The target is a transcriptional regulatory protein from Bacillales.

Target sequence: MNLSTINNQSNEQRSINLGKEFSLALIMFHQTVAERVGLNLTDYKVLGIIPFEGLTAGEIASITGLSTGMVTTVVDRLEKKNFVYRDRDPDDRRKVIIKANFEKIGSELGPYFQSFGQEIGKVVSKYSPAEMEVINDYIRKTTEVFKRETKKIKQK

Starting minibinder: SEEKREERFNRMYEAAKEILKEFLKKHGLDTPEILEEAYKILRSKFEQAYKLSDEDDEIFFYEKFFQIFINFLYQLIQKLIEEKR

The two are predicted to dock like this:
């Protein structure tokens, strides 16, 4: 009886189950942060993808897959809560750029991200650099799986 | 490519510097000495994150710098609150 094949399948299933738990915990964390600051998850996601330079509504729609009407609605809600503002492109003043209000984000979201980072740091400190290298490699590789599988769904 | 990643990093860093400058100016902390020190700290944090990753996807590339910048601003906000009492 060859138990190594069975053992490999059992180890694979154990890793998959842990990954599902991790993914749910991560989703619940972000959803809870969003709710605490008065945002739904869609608004929170859009806020998180606006780079320092800002984006047009069309660019936000392209990145998120949301309709332009939905992007306008999301941006209006974010602006009402002072998480974003509209500005003009210095190279084309007819072009409206949506920019994140980093002071507001820092003050409202900062406590949660600082606390999370501190607690993650405590976990990391329990591992040697060599152990963390292996853990980080696993995380990188599984992240690439998520990216590729997501892309496959979008491409049909 | 590494050249495109470096160009993206530089562009992002300059935009973040402008935001940091506006924040410090708003609070009367935009003397040349304070700006220089704040820029050095920001650059150091961004360079450390840049060196740790070969990430080439724009959204994923940005994510770590967003987090770093928010944490840095929060630390500055906390210091401002403590000094004002």
């Amino acid at each position: 009886m060859n138990l190594s094949t069975i053992n490999n399948q059992s180890n694979e299933q154990r890793s998959i189950n842990l990954g599902k738990e991790f993914s749910l915990a991560l989703i619940m964390f972000h959803q809870t942060v969003a709710e605490r600051v008065g945002l739904n998850l869609t608004d929170y996601k859009v806020l998180g993808i606006i780079p320092f330079e800002g984006l047009t509504a069309g660019e936000i729609a392209s990145i998120t897959g949301l309709s332009t009407g939905m992007v306008t609605t999301v941006v209006d809600r974010l602006e009402k809560k002072n998480f974003v503002y509209r500005d003009r492109d210095p190279d084309d003043r007819r072009k409206v750029i949506i920019k994140a209000n980093f002071e507001k984000i820092g003050s409202e979201l900062g406590p949660y991200f600082q606390s999370f980072g501190q607690e993650i740091g405590k976990v990391v400190s329990k591992y040697s650099p060599a152990e963390m290298e292996v853990i980080n490699d696993y995380i990188r590789k599984t992240t690439e799986v998520f990216k590729r599988e997501t892309k496959k769904i979008k491409q049909k | 490519s590494e050249e495109k990643r470096e160009e993206r990093f530089n562009r992002m860093y300059e935009a973040a510097k402008e935001i940091l400058k506006e924040f410090l100016k708003k609070h009367g902390l935009d003397t040349p000495e304070i700006l220089e020190e704040a820029y050095k700290i920001l650059r150091s944090k961004f360079e450390q994150a840049y060196k740790l990753s070969d990430e080439d996807d724009e959204i994923f590339f940005y994510e770590k710098f967003f987090q770093i910048f928010i944490n840095f601003l929060y630390q500055l906000i906390q210091k401002l609150i403590e000094e004002k009492r």

All structures and binding effects here are computed predictions, and none has been tested by experiment.

## Variant 1

Phe23→Lys/Phe60→Tyr ranks far worse than the start, which remains the incumbent. Tyr60 keeps the contact with target Lys147, but Lys23 only grazes target Glu103, where phenylalanine rested. Binder Lys26 also stops packing there and His27 loses its hydrogen bond, suggesting that helix 1 is less well seated.

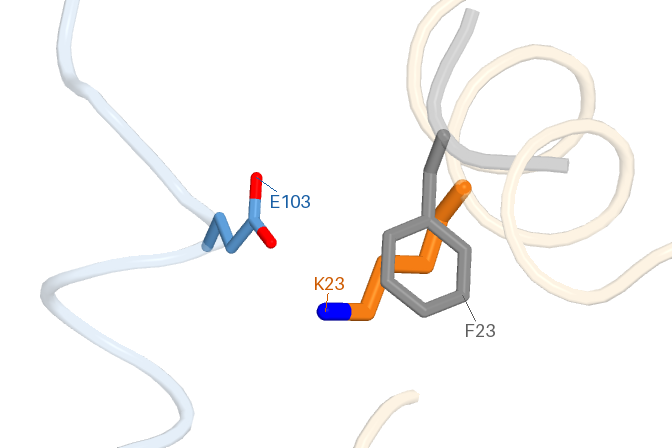
Phe23→Lys beside target Glu103, with the old side chain gray, the new one orange and the target blue. Only one of the repeated predictions is pictured each time, with dashes for its possible hydrogen bonds; the text follows the consensus of the predictions, so the two can differ.

## Variant 2

Glu63→Gln/Asn71→Val is predicted to strengthen binding and becomes the incumbent. Unlike glutamate, Gln63 can donate a hydrogen bond, and it forms one with the target Gly48 backbone. Nonpolar Val71 settles against target Phe113 and Gln114, which asparagine hardly reached, while binder Gln75 gains a hydrogen bond to that Gln114. Either mutation could account for the gain.

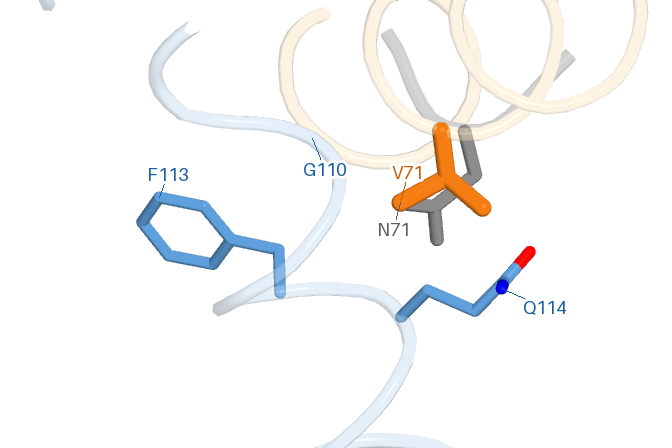
Asn71→Val near target Gly110, Phe113 and Gln114.

## Variant 3

Glu55→Arg/Ile77→Lys ranks about level with the incumbent and is not kept. Arg55 removes a negative charge near target Glu144 but forfeits the salt bridge to target Lys147. Lys77 trades packing against target Ser107 for a bridge to Glu103, and binder Asp54 pairs with target Arg140. These exchanges may cancel.

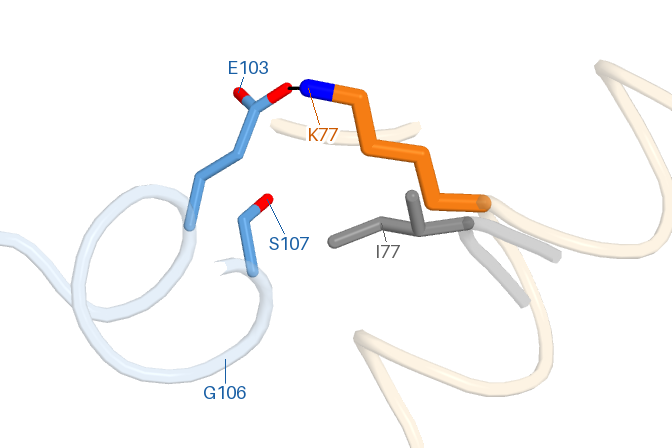
Ile77→Lys with target Glu103, Gly106 and Ser107.

## Variant 4

Ala15→Val/Gln67→Leu leaves predicted binding essentially unchanged, so the incumbent stays. Val15 still meets target Phe52 and Glu53, and Leu67 still meets target Phe113, although binder Ile70 loses its contact with that ring. The more hydrophobic side chains find no new partners.

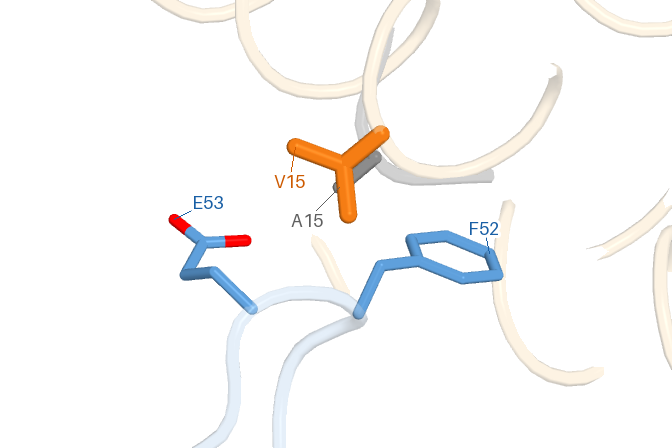
Ala15→Val beside target Phe52 and Glu53.

## Variant 5

Ile70→Pro/Val71→Asn is predicted to weaken binding greatly and is dropped. Pro70 retains target Ile105 but loses the Phe102 and Phe113 rings, and Asn71 also gives up Phe113. Proline lacks a backbone amide hydrogen, so it may distort binder helix 3 as well as thinning the hydrophobic contact.

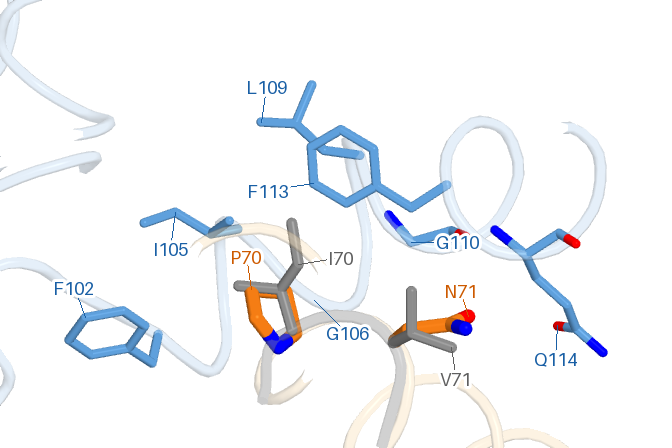
Ile70→Pro/Val71→Asn among target Phe102, Ile105, Phe113 and Gln114.

## Variant 6

Val71→Asn/Tyr74→His ranks worse, and the incumbent holds. His74 preserves the tyrosine's contacts with target Gly110, Pro111 and Gln114, adding a hydrogen bond to Gln114 as binder Gln75 loses its own. Asn71 scarcely reaches target Phe113 and Gln114, which hints at a benefit from valine without isolating it.

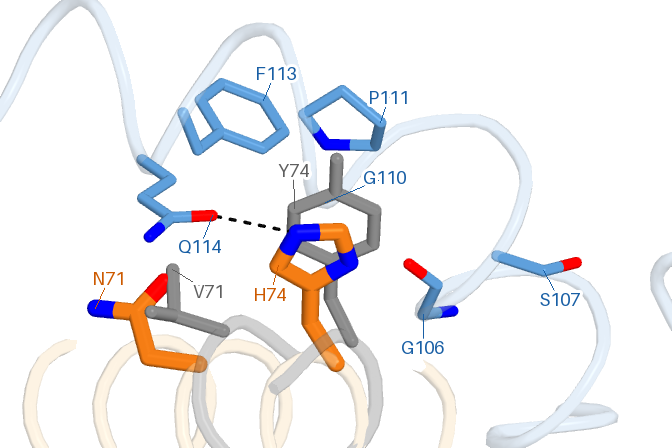
Val71→Asn/Tyr74→His with target Gly110, Pro111, Phe113 and Gln114.

## Variant 7

Ala16→Ile/Phe23→His ranks far worse and is discarded. The binder cannot be placed reliably on the target, so its new contacts are unknown. In the incumbent, Ala16 lies against target Phe52 and Phe23 against target Glu103. Isoleucine might crowd the Phe52 ring, but this is conjecture.

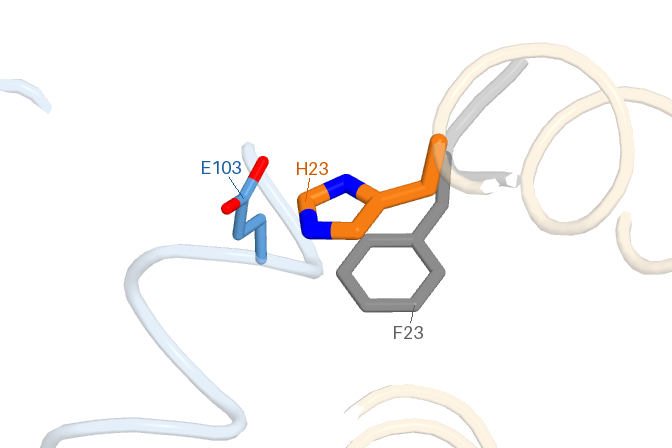
Phe23→His near target Glu103, with the variant laid onto the incumbent's pose.

## Variant 8

Phe23→Val/Phe66→Asn ranks better, and both mutations pass into the incumbent. The smaller Val23 still touches target Glu103. Where Phe66 lay against target Gly48, Phe102 and Ile105, Asn66 keeps Phe102 and hydrogen-bonds to the backbone of Gly48 and Ile50. A compact amide plausibly suits these polar backbone groups better than a ring that cannot make such bonds. Binder Ile59 also gains contact with target Ile49.

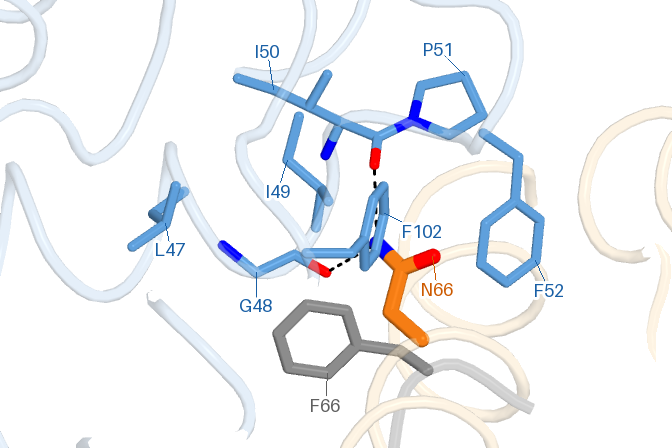
Phe66→Asn among target Gly48, Ile50 and Phe102.

## Variant 9

With Phe46→Ile/Asn66→Phe, predicted binding weakens sharply, and neither mutation is kept. Ile46 has no lasting contact where phenylalanine met target Phe52. Phe66 recovers its earlier packing but gives up both backbone hydrogen bonds. The missing aromatic contact and the missing polar anchor may both contribute.

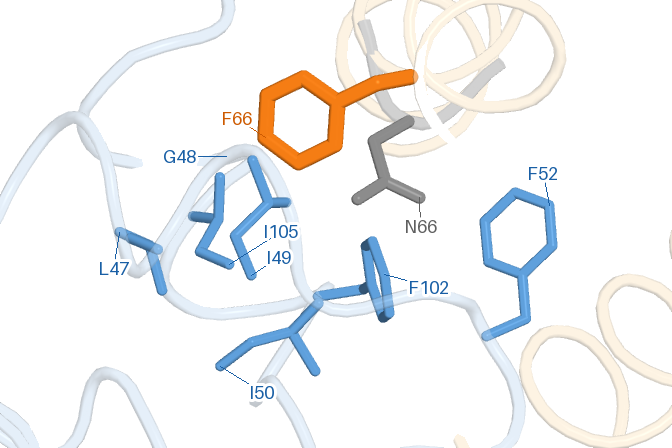
Asn66→Phe with target Gly48, Ile50, Phe102 and Ile105.

## Variant 10

Met12→Lys/Phe60→Thr ranks worse and is set aside. Lys12 stays against target Phe52 and adds a salt bridge to Glu53. However, the short Thr60 only brushes target Lys147, whose salt bridge shifts from binder Glu55 to Asp57, and binder Asn66 loses its bond to target Gly48. The losses appear to outweigh the added charge pair.

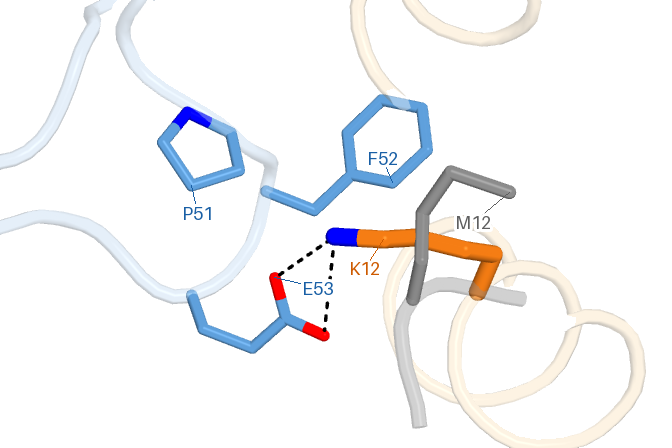
Met12→Lys beside target Pro51, Phe52 and Glu53.

## Variant 11

Ile59→Ser/Gln63→Phe makes little difference to the ranking, so the incumbent stands. Ser59 keeps target Ile49 but loses target Ile63. Binder Gln63 only skims target Gly48 and Ile49 in the incumbent, whereas the phenylalanine ring lies against both. Packing gained at one position may offset packing lost at the other.

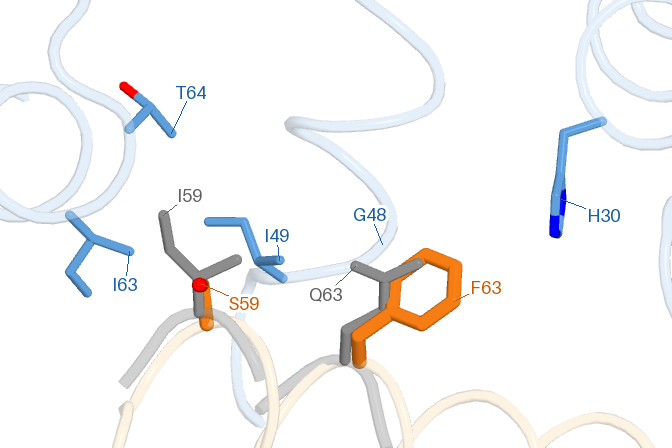
Ile59→Ser/Gln63→Phe near target Gly48, Ile49 and Ile63.

## Variant 12

Leu52→Phe/Gln75→Asn ranks about the same and is not adopted. Binder Leu52 has only a marginal contact with target Arg140, and its replacement finds no stable partner. Asn75 swaps packing against target Gln114 for a hydrogen bond to it. Both positions seem peripheral.

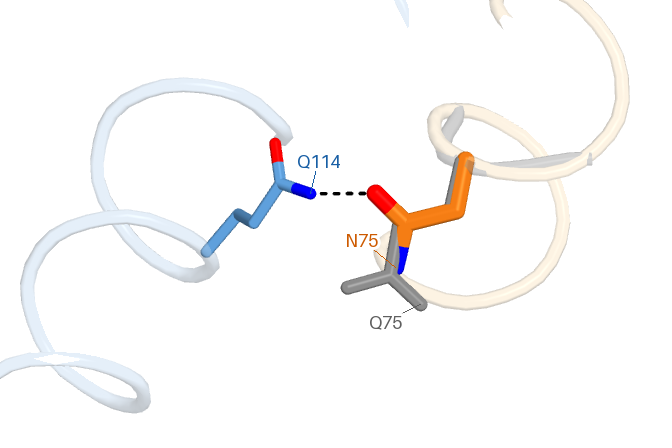
Gln75→Asn beside target Gln114.

## Variant 13

For Lys26→Arg/Ile70→Met, predicted binding hardly moves, and the incumbent is retained. Arg26 conserves the positive charge and the salt bridge to target Glu103. Flexible, nonpolar Met70 keeps target Ile105 and Phe113 while exchanging Phe102 for Leu109, apparently covering this hydrophobic patch about as well as isoleucine.

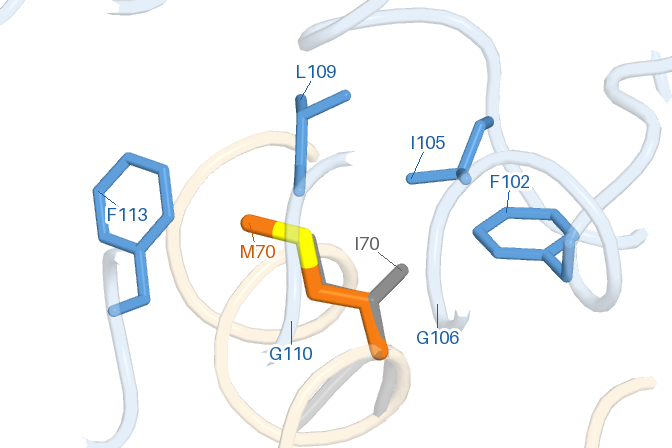
Ile70→Met among target Phe102, Ile105, Leu109 and Phe113.

## Variant 14

Asn66→Ser/Gln75→Met is predicted to weaken binding and is rejected. Met75 rests on target Gln114 as glutamine did. Ser66 is polar but seems too short to bridge the backbone of target Gly48 and Ile50, and both bonds disappear. Binder Gln63 regains a bond to that Gly48, while binder Ile59 and Tyr62 lose target Ile49.

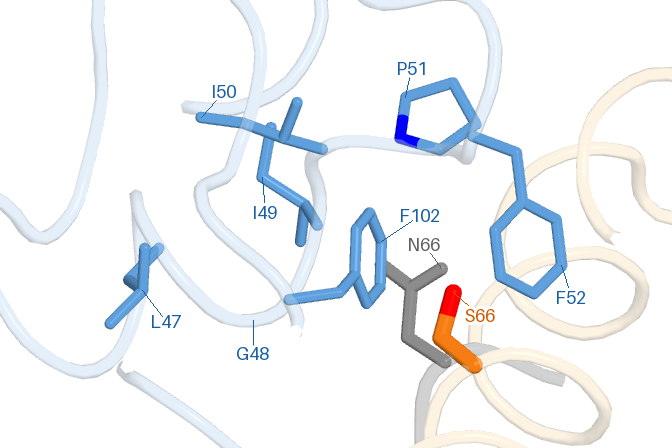
Asn66→Ser with target Gly48, Ile50, Phe52 and Phe102.

## Variant 15

Ala16→Leu/Lys26→Glu ranks far worse, leaving the incumbent in place. Glu26 turns the salt bridge with target Glu103 into a meeting of negative charges. Leu16 reaches target Phe102 as well as Phe52, but binder Phe46 and Phe69 lose the latter ring. Repulsion and crowding are both plausible causes.

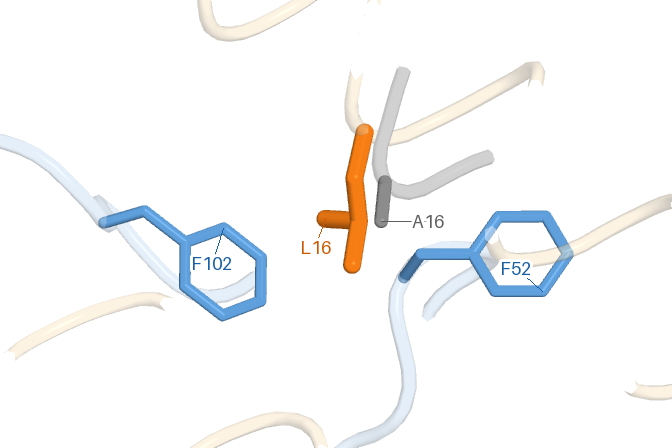
Ala16→Leu near target Phe52 and Phe102.

## Variant 16

Lys26→Arg/Phe60→Tyr roughly ties with the incumbent and is not carried forward. Arg26 maintains the bridge to target Glu103, and Tyr60 keeps a ring against target Lys147. Tolerance of tyrosine here suggests that Lys23 is the costly mutation in variant 1, although the backgrounds differ.

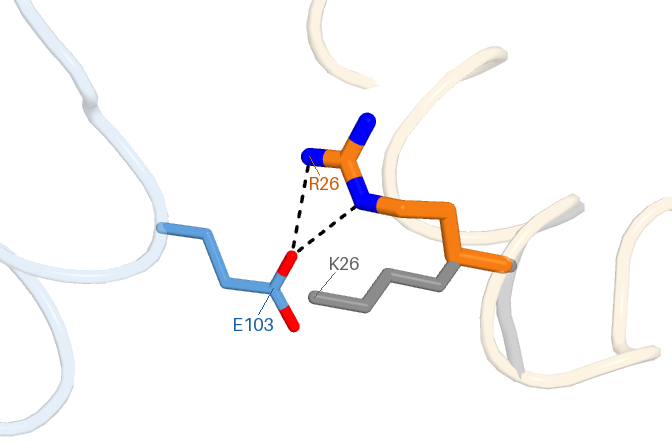
Lys26→Arg beside target Glu103.

## Variant 17

Ile59→Leu/Tyr62→Asn is predicted to be about neutral, and the incumbent is unchanged. Leu59 holds target Ile49 but loses target Ile63. Asn62 preserves the tyrosine's contacts with target Ile49 and Pro51 and adds a hydrogen bond to the Ile49 backbone, perhaps making up for its smaller surface.

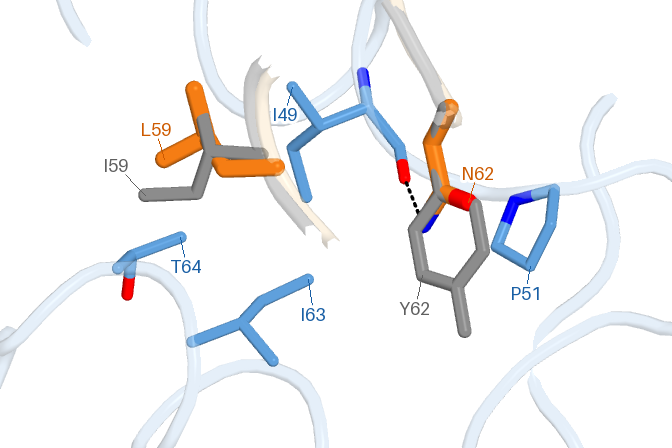
Ile59→Leu/Tyr62→Asn with target Ile49, Pro51 and Ile63.

## Variant 18

Asn66→Val/Tyr74→Ala ranks worse and is not kept. Val66 touches target Phe52 and Phe102, but its side chain cannot hydrogen-bond to the target backbone. Ala74 retains only target Gly110, where tyrosine also covered Gly106, Pro111 and Gln114. Either loss could explain the decline.

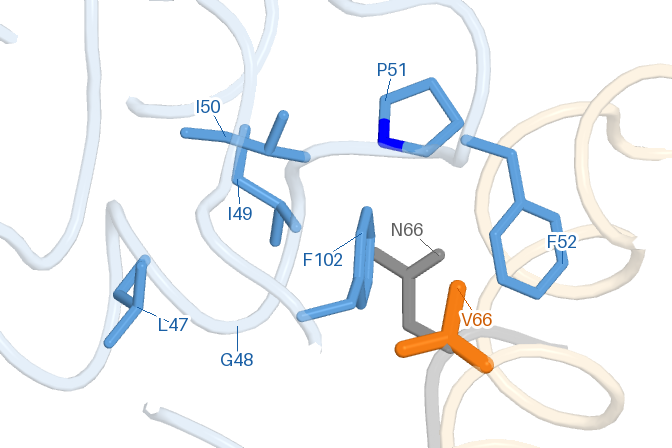
Asn66→Val among target Gly48, Ile50, Phe52 and Phe102.

## Final design

The best design is variant 8, which carries Phe23→Val/Glu63→Gln/Phe66→Asn/Asn71→Val and ranks far better than the start. Its interface is predicted with confidence.

Final sequence: SEEKREERFNRMYEAAKEILKEVLKKHGLDTPEILEEAYKILRSKFEQAYKLSDEDDEIFFYQKFNQIFIVFLYQLIQKLIEEKR

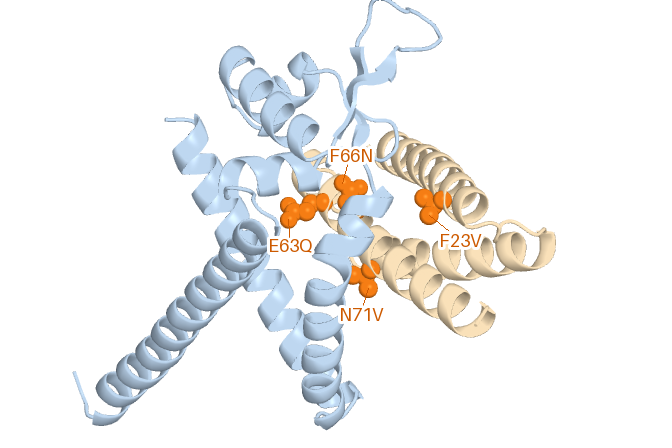
The final complex, with the target pale blue, the binder pale orange and the side chains that differ from the start as orange spheres.

The predictions favor a binder that surrounds two target rings with nonpolar side chains. Binder Met12, Ala15, Ala16, Ile19, Phe46 and Phe69 meet target Phe52, with Ile19 and Phe69 also covering target Phe102. Beside them, asparagine is the preferred residue among those tried at binder position 66, probably because its amide bonds to the backbone of target Gly48 and Ile50.

Farther along binder helix 3, the models favor isoleucine or methionine at 70 and valine at 71 against target Phe113, with a ring at 74 over target Gly110 and Pro111. Elsewhere they favor lysine or arginine at 26 and a nonpolar residue at 23 beside target Glu103, and an aromatic residue at 60 against target Lys147.

Because the mutations come in pairs, individual penalties are inferred. The predictions argue against bulk at binder position 16, lysine or histidine at 23, a negative charge at 26, proline at 70, losing the amide at 66, and removing the rings at 46, 60 or 74.